# Mutating a helical minibinder against 5'-deoxynucleotidase

Target, 5'-deoxynucleotidase: MSHFFAYISRLRWIKRWGLMRNAIDENVATHSWEVATLAHALALIRNEQFGGSVNADRIAAAALYHDATEVITGDLPTPVKYHSKVMRQAFGDIEHKAEAELLALLPPHLQKVFAPYVQESALGEEEKKLIKAADRLSAWLKCRAEVAAGNREFEPATAQIHRRLTEETLPEVAYFLEVFAPSYDQPLDNLLG

Starting binder, 63 residues: HMTPEEREELRRELEMLLIASQQRRQRFIEQARRGDNAEYYLEYVAQFSTLIDQIREDLRALD

Computed backbone of the complex, before any changes:
């Protein structure tokens, strides 16, 4: 008997933004779904509009698992900017241990086929960039929604994450910000009409 | 080269990570004290202690 999916299913009980006053509830499972849809969209935009050739479906599937280790580590707010090499190593050691433990819950013959989705090291550079961009985009959209709901506590985070998104200089992110992001603040009736 | 604004952003990020790491480490300590699988949880306590120490060092470097 394997406990892998029962363990992963507990992501729905891990609150995100736990140190902030939240008007909008977000758990790791709903976050992972949003990151996967955004990563898929960014990959498709790159391929269609900007001459890319990434595997959008592969990237979306990997994005679904990108925070799966949080069932072990809890939600650790990932620093937006790089820190010292020693700090990165300490953080990475915890993440790598948790990845290995999740994979070990699977039957041995499934471990090798799930590893490319559970282990960050199995991602190529462009795949990592797209998933990280989608994660930051999701965080920015959450912060904007909080600010739009009147929660000023999220104003500094909104500005900080936006600056990071624009510094990455990914054209598919810029396209998403221009074409899709503005409608996130509209009421449902405006979206359907 | 870091601007004053970037320094304050990094400080906030590190403080949030420190609090979250301390809370998670405490939960691992509590799980270890229950006796079942204590060695497993103590390994995470050690790894989180290393992370917490480095976060504190990075915070001091910003002063």
């Amino acid at each position: 008997m394997s406990h892998f999916f029962a363990y992963i299913s507990r992501l729905r009980w891990i609150k995100r933004w736990g140190l902030m006053r939240n008007a909008i509830d977000e758990n790791v499972a709903t976050h992972s779904w949003e990151v996967a849809t955004l990563a898929h969209a960014l990959a498709l935009i790159r391929n269609e509009q900007f001459g890319g050739s990434v595997n959008a479906d592969r990237i979306a599937a990997a994005a679904l698992y990108h925070d799966a280790t949080e069932v072990i580590t809890g939600d650790l707010p990932t620093p937006v900017k790089y820190h010292s090499k020693v700090m990165r190593q300490a953080f990475g050691d915890i993440e790598h241990k948790a990845e290995a433990e999740l994979l070990a819950l699977l039957p041995p013959h499934l471990q090798k086929v799930f590893a490319p989705y559970v282990q960050e090291s199995a991602l190529g550079e462009e795949e990592k960039k797209l998933i990280k961009a989608a994660d930051r985009l999701s965080a920015w959209l959450k912060c904007r929604a909080e600010v739009a709901a009147g929660n000023r506590e999220f104003e500094p985070a909104t500005a900080q994450i936006h600056r990071r998104l624009t510094e990455e200089t990914l054209p598919e992110v810029a396209y998403f910000l221009e074409v899709f992001a503005p409608s996130y603040d509209q009421p449902l009736d405006n979206l359907l009409g | 080269h870091m601007t004053p604004e970037e320094r304050e952003e990094l400080r906030r990020e590190l403080e949030m990570l420190l609090i979250a790491s301390q809370q998670r480490r405490q939960r691992f300590i509590e799980q270890a004290r229950r006796g079942d699988n204590a060695e497993y949880y103590l390994e995470y306590v050690a790894q989180f202690s290393t992370l917490i120490d480095q976060i504190r060092e990075d915070l001091r470097a910003l002063d």

The site centres on a target loop, Gly74 to Ser84, and the helix after it, which presents hydrophobic Met87, Phe91 and Ile94, then charged Lys97 and Glu101. Binder helix 1 lies mainly along the loop, and helix 2 along that helix.

Every structure and binding outcome here is computed, and none is measured. Each variant is made from and compared with the baseline, the best design so far, which is initially the starting binder.

## Variant 1: p.Glu43Asn + p.Phe48Asp

On binder helix 2, Glu43 forms a salt bridge with target Lys97, and Phe48 rests against target Thr73, Leu76 and Ile94. As long as both mutations are included, the binder is predicted to fall far below the baseline.

Asn43 only grazes Lys97, as Asp48 does Ile94. Losing an ion pair and placing a charge among hydrophobic groups probably both hurt. Neither mutation is kept.

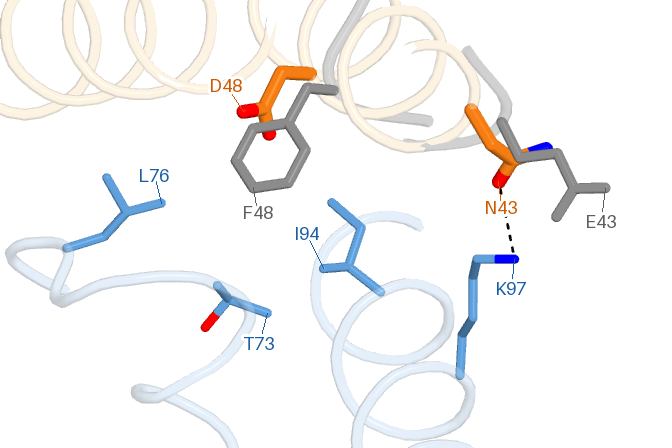
Binder p.Glu43Asn + p.Phe48Asp, old side chains in gray and new in orange, with target Thr73, Leu76, Ile94 and Lys97 in blue. These views use one predicted model apiece and draw its polar contacts as dashes; the text counts only contacts that most of the models share.

## Variant 2: p.Glu9Ser + p.Gln47Val

Binder Glu9, on helix 1, touches target Gln160 and pairs with Arg163; Gln47, on helix 2, meets target Ile94. The predicted binding verdict: worsened, so the baseline stands.

Ser9 hydrogen-bonds to Gln160, and Val47 still meets Ile94. One hydrogen bond may not replace the lost packing and salt bridge, and valine suits helices poorly.

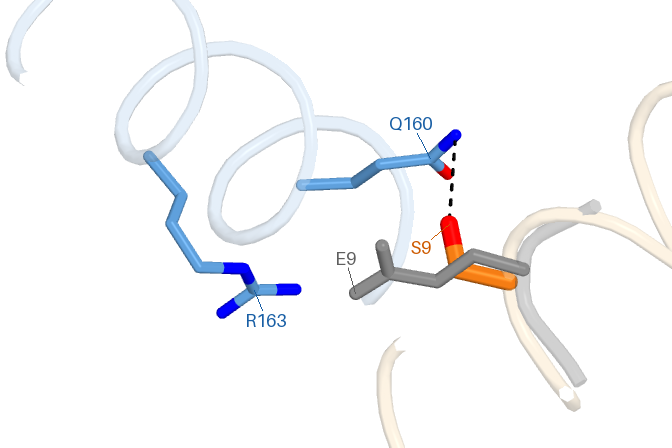
Binder p.Glu9Ser with target Gln160 and Arg163.

## Variant 3: p.Phe48Tyr + p.Asp58Gln

Binder Phe48 sits against target Thr73, Leu76 and Ile94, while Asp58, late in helix 2, hydrogen-bonds to target Ser84. The short version: weaker predicted binding, and no change of baseline.

Tyr48 retains Leu76 and Ile94 and hydrogen-bonds to the Thr73 backbone. Gln58 keeps the Ser84 bond and reaches target Met87. These contacts do not explain the loss, though burying a hydroxyl may be costly.

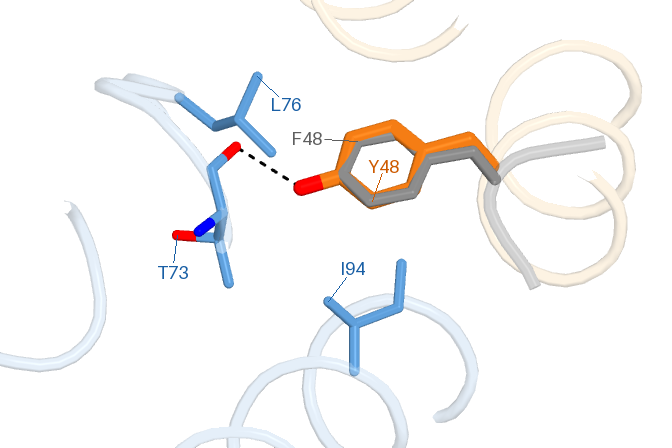
Binder p.Phe48Tyr with target Thr73, Leu76 and Ile94.

## Variant 4: p.Phe28Ile + p.Leu51Phe

Binder Phe28, on helix 1, touches target Ile72; Leu51, on helix 2, nestles among target Met87, Ala90, Phe91 and Ile94. With both mutations in place, the modelled binder greatly underperforms the baseline and is discarded.

Ile28 has no stable contact, and Phe51 keeps only Met87 and Phe91. Isoleucine may lack reach, while the ring may fit poorly in leucine's space.

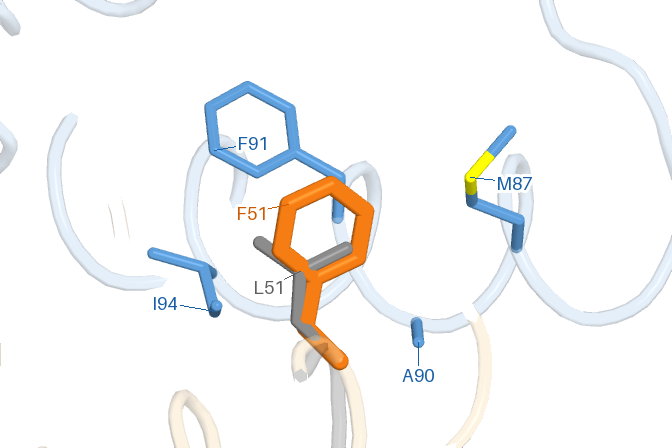
Binder p.Leu51Phe with target Met87, Ala90, Phe91 and Ile94.

## Variant 5: p.Phe48Leu + p.Gln54Ser

On binder helix 2, Phe48 spans target Thr73, Leu76 and Ile94, and Gln54 hydrogen-bonds to target Ser84 while touching Val86 and Met87. Together the mutations decrease predicted affinity and are dropped.

Leu48 reaches only Ile94, and Ser54 keeps its packing but loses the hydrogen bond. Both replacements seem too short.

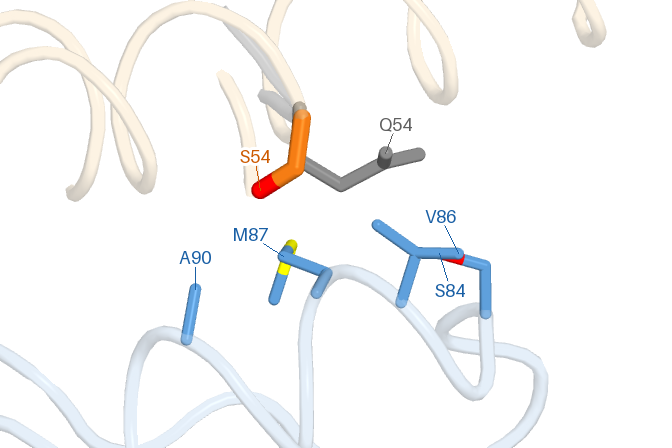
Binder p.Gln54Ser with target Ser84, Val86 and Met87.

## Variant 6: p.Gln23Arg + p.Tyr44Phe

Binder Gln23, on helix 1, brushes target Leu19. Tyr44, on helix 2, lies against target Ile72, Lys97 and Glu101, hydrogen-bonding to the last. This variant is expected to bind far worse, so the baseline stays.

Arg23 remains peripheral. Phe44 loses Glu101, and binder Tyr40 loses its own hydrogen bond to that residue. This suggests that Glu101 needs polar partners, although Arg23 could contribute.

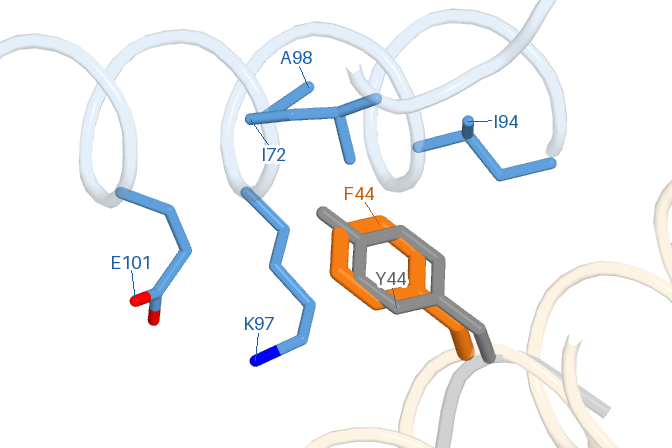
Binder p.Tyr44Phe with target Ile72, Lys97 and Glu101.

## Variant 7: p.Ile19Ser + p.Phe28Leu

On binder helix 1, Ile19 touches target Leu19 and Phe28 touches target Ile72. As long as it carries this pair, the binder is predicted to trail the baseline, which is retained.

Ser19 still meets Leu19, but Leu28 makes no lasting contact, and binder Leu17 loses target Leu76. The echo of variant 4 suggests that reaching Ile72 takes a large side chain.

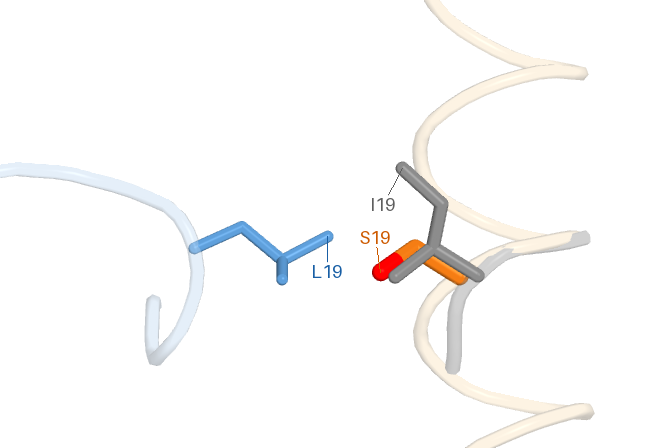
Binder p.Ile19Ser with target Leu19.

## Variant 8: p.Ile19Tyr + p.Arg24Leu

Binder Ile19 contacts target Leu19, while Arg24, further along helix 1, hydrogen-bonds to the backbone of target Ile72 and Thr73. The computed verdict: greatly worsened, and not kept.

The binder cannot be placed reliably, so its new contacts are unknown. Leucine's inability to make arginine's hydrogen bonds is one plausible cause, and tyrosine's bulk another.

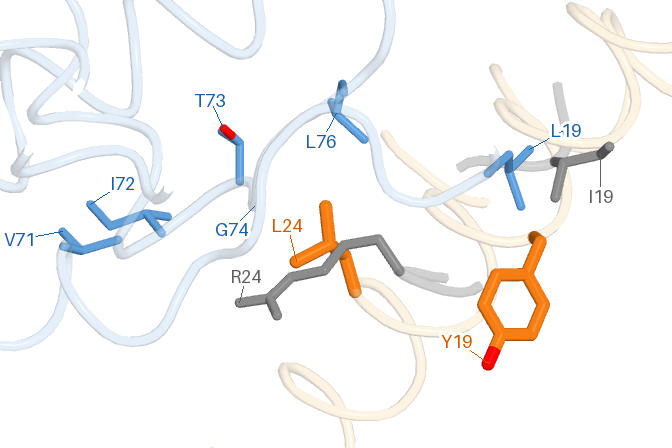
Binder p.Ile19Tyr + p.Arg24Leu with target Leu19, Ile72, Thr73 and Gly74.

## Variant 9: p.Leu10Tyr + p.Gln54His

Binder Leu10, on helix 1, touches target His83, and Gln54 engages target Ser84, Val86 and Met87. In short, predicted binding is better, and this variant becomes the baseline.

Tyr10 lies against target Pro79 and His83 and hydrogen-bonds to the His83 backbone. His54 keeps Val86 and Met87 but loses the Ser84 bond. Tyrosine's hold on the loop is the likelier benefit, though neither mutation is tested alone.

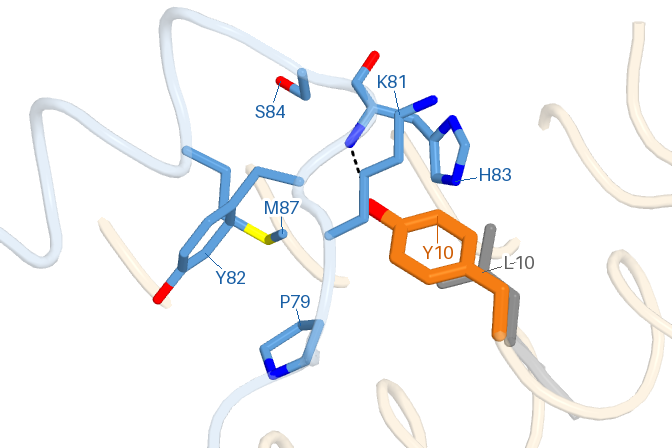
Binder p.Leu10Tyr with target Pro79 and His83.

## Variant 10: p.Tyr40Arg + p.Asp58Glu

On binder helix 2, Tyr40 hydrogen-bonds to target Glu101, and Asp58 now only skims target His83, Ser84 and Met87. With these mutations in place, the modelled binder outperforms the baseline and replaces it.

Arg40 forms a salt bridge with Glu101, while Glu58 makes little contact. Charge complementarity at position 40 probably explains more of the gain.

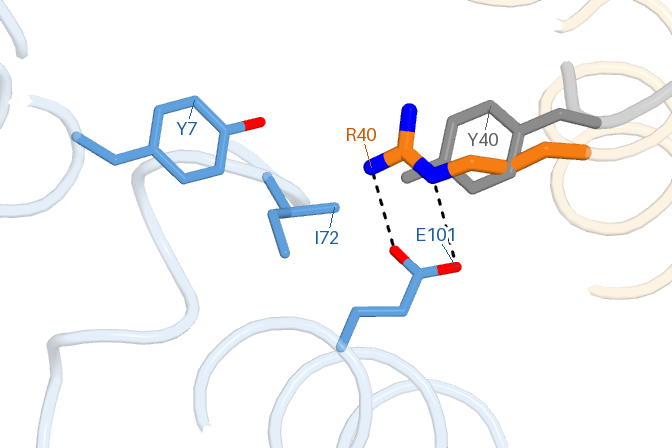
Binder p.Tyr40Arg with target Tyr7, Ile72 and Glu101.

## Variant 11: p.Met2Ser + p.His54Val

Met2, in the binder's N-terminal loop, rests on target His83, and His54 on target Val86 and Met87. The change lowers predicted affinity and is not carried forward.

Val54 keeps both partners, but Ser2 leaves His83. Binder Tyr10 also loses its backbone hydrogen bond, and binder Glu5 its salt bridge to target Arg163. A loosened N-terminal end may be responsible.

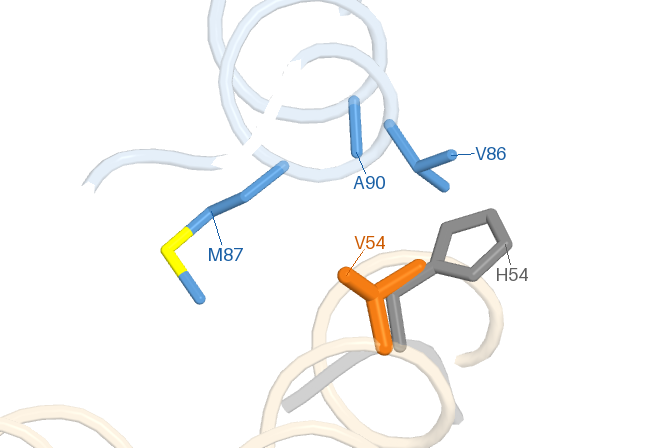
Binder p.His54Val with target Val86, Met87 and Ala90.

## Variant 12: p.Leu17Phe + p.Gln47Leu

Binder Leu17, midway along helix 1, touches target Leu76; Gln47 touches target Ile94 and hydrogen-bonds to the Asp93 backbone. This variant is expected to bind better and becomes the baseline.

Phe17 contacts target Leu76, Pro77, Thr78, Pro79, Met87 and Phe91, apparently filling space between loop and helix. Leu47 gives up the hydrogen bond and lies against target Ile94 and Lys97. Added hydrophobic packing at either position could help.

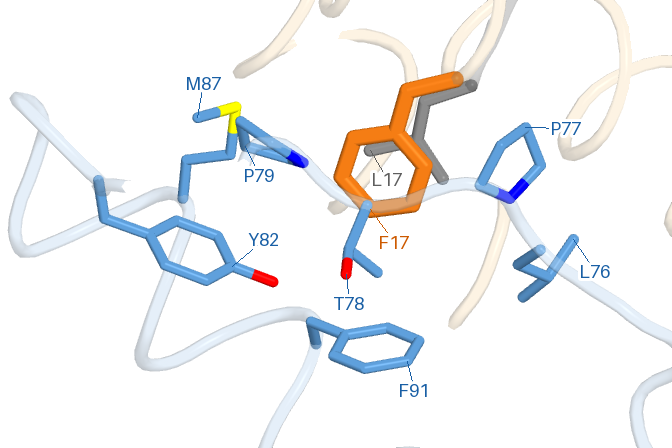
Binder p.Leu17Phe with target Leu76 to Pro79, Met87 and Phe91.

## Variant 13: p.Glu13Ala + p.Ile55Phe

Binder Glu13, on helix 1, lies on target Pro79 and Val80 and hydrogen-bonds to Gln160 and the Val80 backbone. Ile55, on helix 2, touches target Met87. With both mutations included, the binder is predicted to lag far behind the baseline, which stands.

Ala13 has no stable contact. Phe55 adds target Pro77 and Phe91, but binder Met2, Tyr10 and Leu14 each lose packing. The missing hydrogen bonds, crowding by the ring, or both may be to blame.

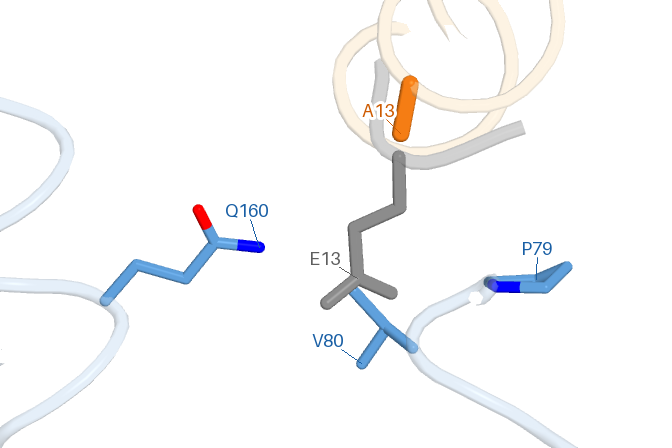
Binder p.Glu13Ala with target Pro79, Val80 and Gln160.

## Variant 14: p.Leu47Ile + p.Leu51Ile

Binder Leu47 meets target Ile94 and Lys97, and Leu51 meets target Ala90, Phe91 and Ile94. The predicted verdict: much worse, so both leucines stay.

Ile47 trades Lys97 for Ala90, and Ile51 retains only Ala90. Binder Met2 and Tyr10 also lose target His83. Since the side chains are isomers, branching next to the backbone probably spoils the fit.

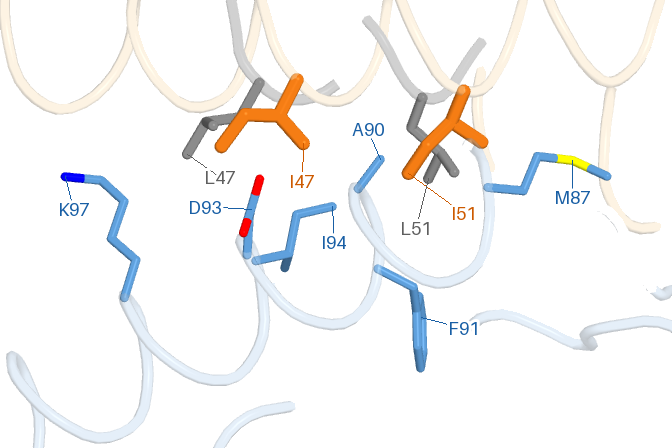
Binder p.Leu47Ile + p.Leu51Ile with target Ala90, Phe91, Ile94 and Lys97.

## Variant 15: p.Ala20Trp + p.Tyr44Val

Binder Ala20, on helix 1, sits against target Leu76 and Pro77, while Tyr44 engages target Ile72, Lys97 and Glu101. The mutations sharply decrease computed affinity and are dropped.

Trp20 loses Pro77 and hydrogen-bonds to the backbone of target Asp75, Val44 keeps only Lys97, and distant binder Glu9 loses its contacts. Tryptophan may wedge the helix away while valine leaves a gap.

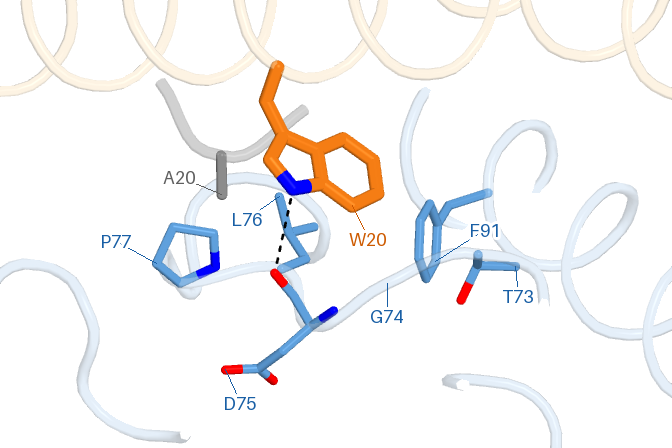
Binder p.Ala20Trp with target Asp75, Leu76 and Pro77.

## Variant 16: p.Glu9Tyr + p.Leu47Gln

Binder Glu9 touches target Gln160 and pairs with Arg163, while Leu47 covers target Ile94 and Lys97. This variant is expected to bind about equally, and the baseline is unchanged.

Tyr9 lies against target Pro156, Ala157 and Gln160, and Gln47 regains its hydrogen bond to the target Asp93 backbone. These gains may offset losing the salt bridge and binder Glu13's bond to Gln160.

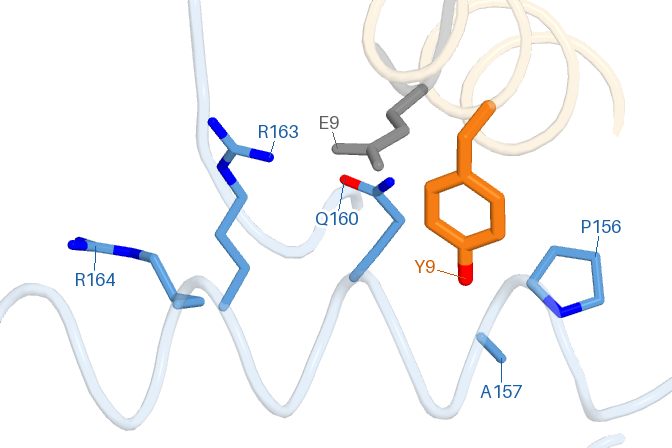
Binder p.Glu9Tyr with target Pro156, Ala157, Gln160 and Arg163.

## The resulting design: p.Leu10Tyr + p.Leu17Phe + p.Tyr40Arg + p.Gln47Leu + p.Gln54His + p.Asp58Glu

The best design is variant 12, which inherits the mutations of variants 9 and 10. It is predicted to bind far better than the start, with a confidently modelled interface.

Final sequence: HMTPEEREEYRRELEMFLIASQQRRQRFIEQARRGDNAERYLEYVALFSTLIDHIREELRALD

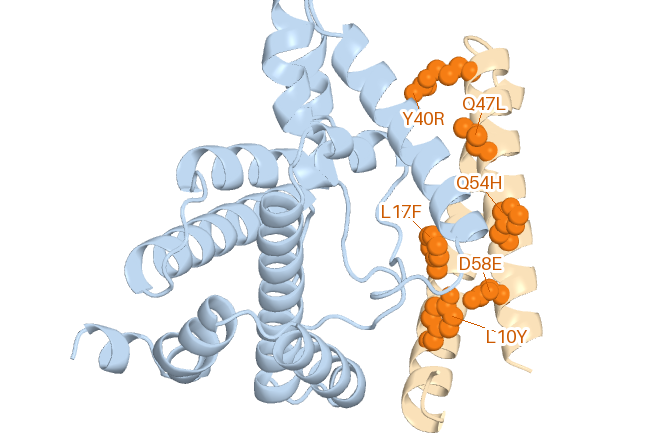
The final complex, target in pale blue and binder in pale orange, with side chains that differ from the start as orange spheres.

## What this target wants from a binder

Because mutations come in pairs, preferences at single positions are inferences. Along the target loop, the predictions favor aromatic binder residues, Tyr10, Phe17 and Phe28, alongside a small Ala20. Binder Glu13 and Arg24 supply hydrogen bonds to the target backbone.

Against the target helix, they favor hydrophobic Phe48 and Leu51 on the binder, with Arg40 and Tyr44 as partners for target Glu101 and Glu43 facing target Lys97. Binder positions 9 and 47 allow some latitude, since tyrosine with glutamine roughly matches glutamate with leucine.

The predictions argue against polar or smaller replacements for binder Phe48, β-branched residues at 47 and 51, extra bulk at 20, 51 and 55, and removing the hydrogen-bonding groups at 13, 24 and 44.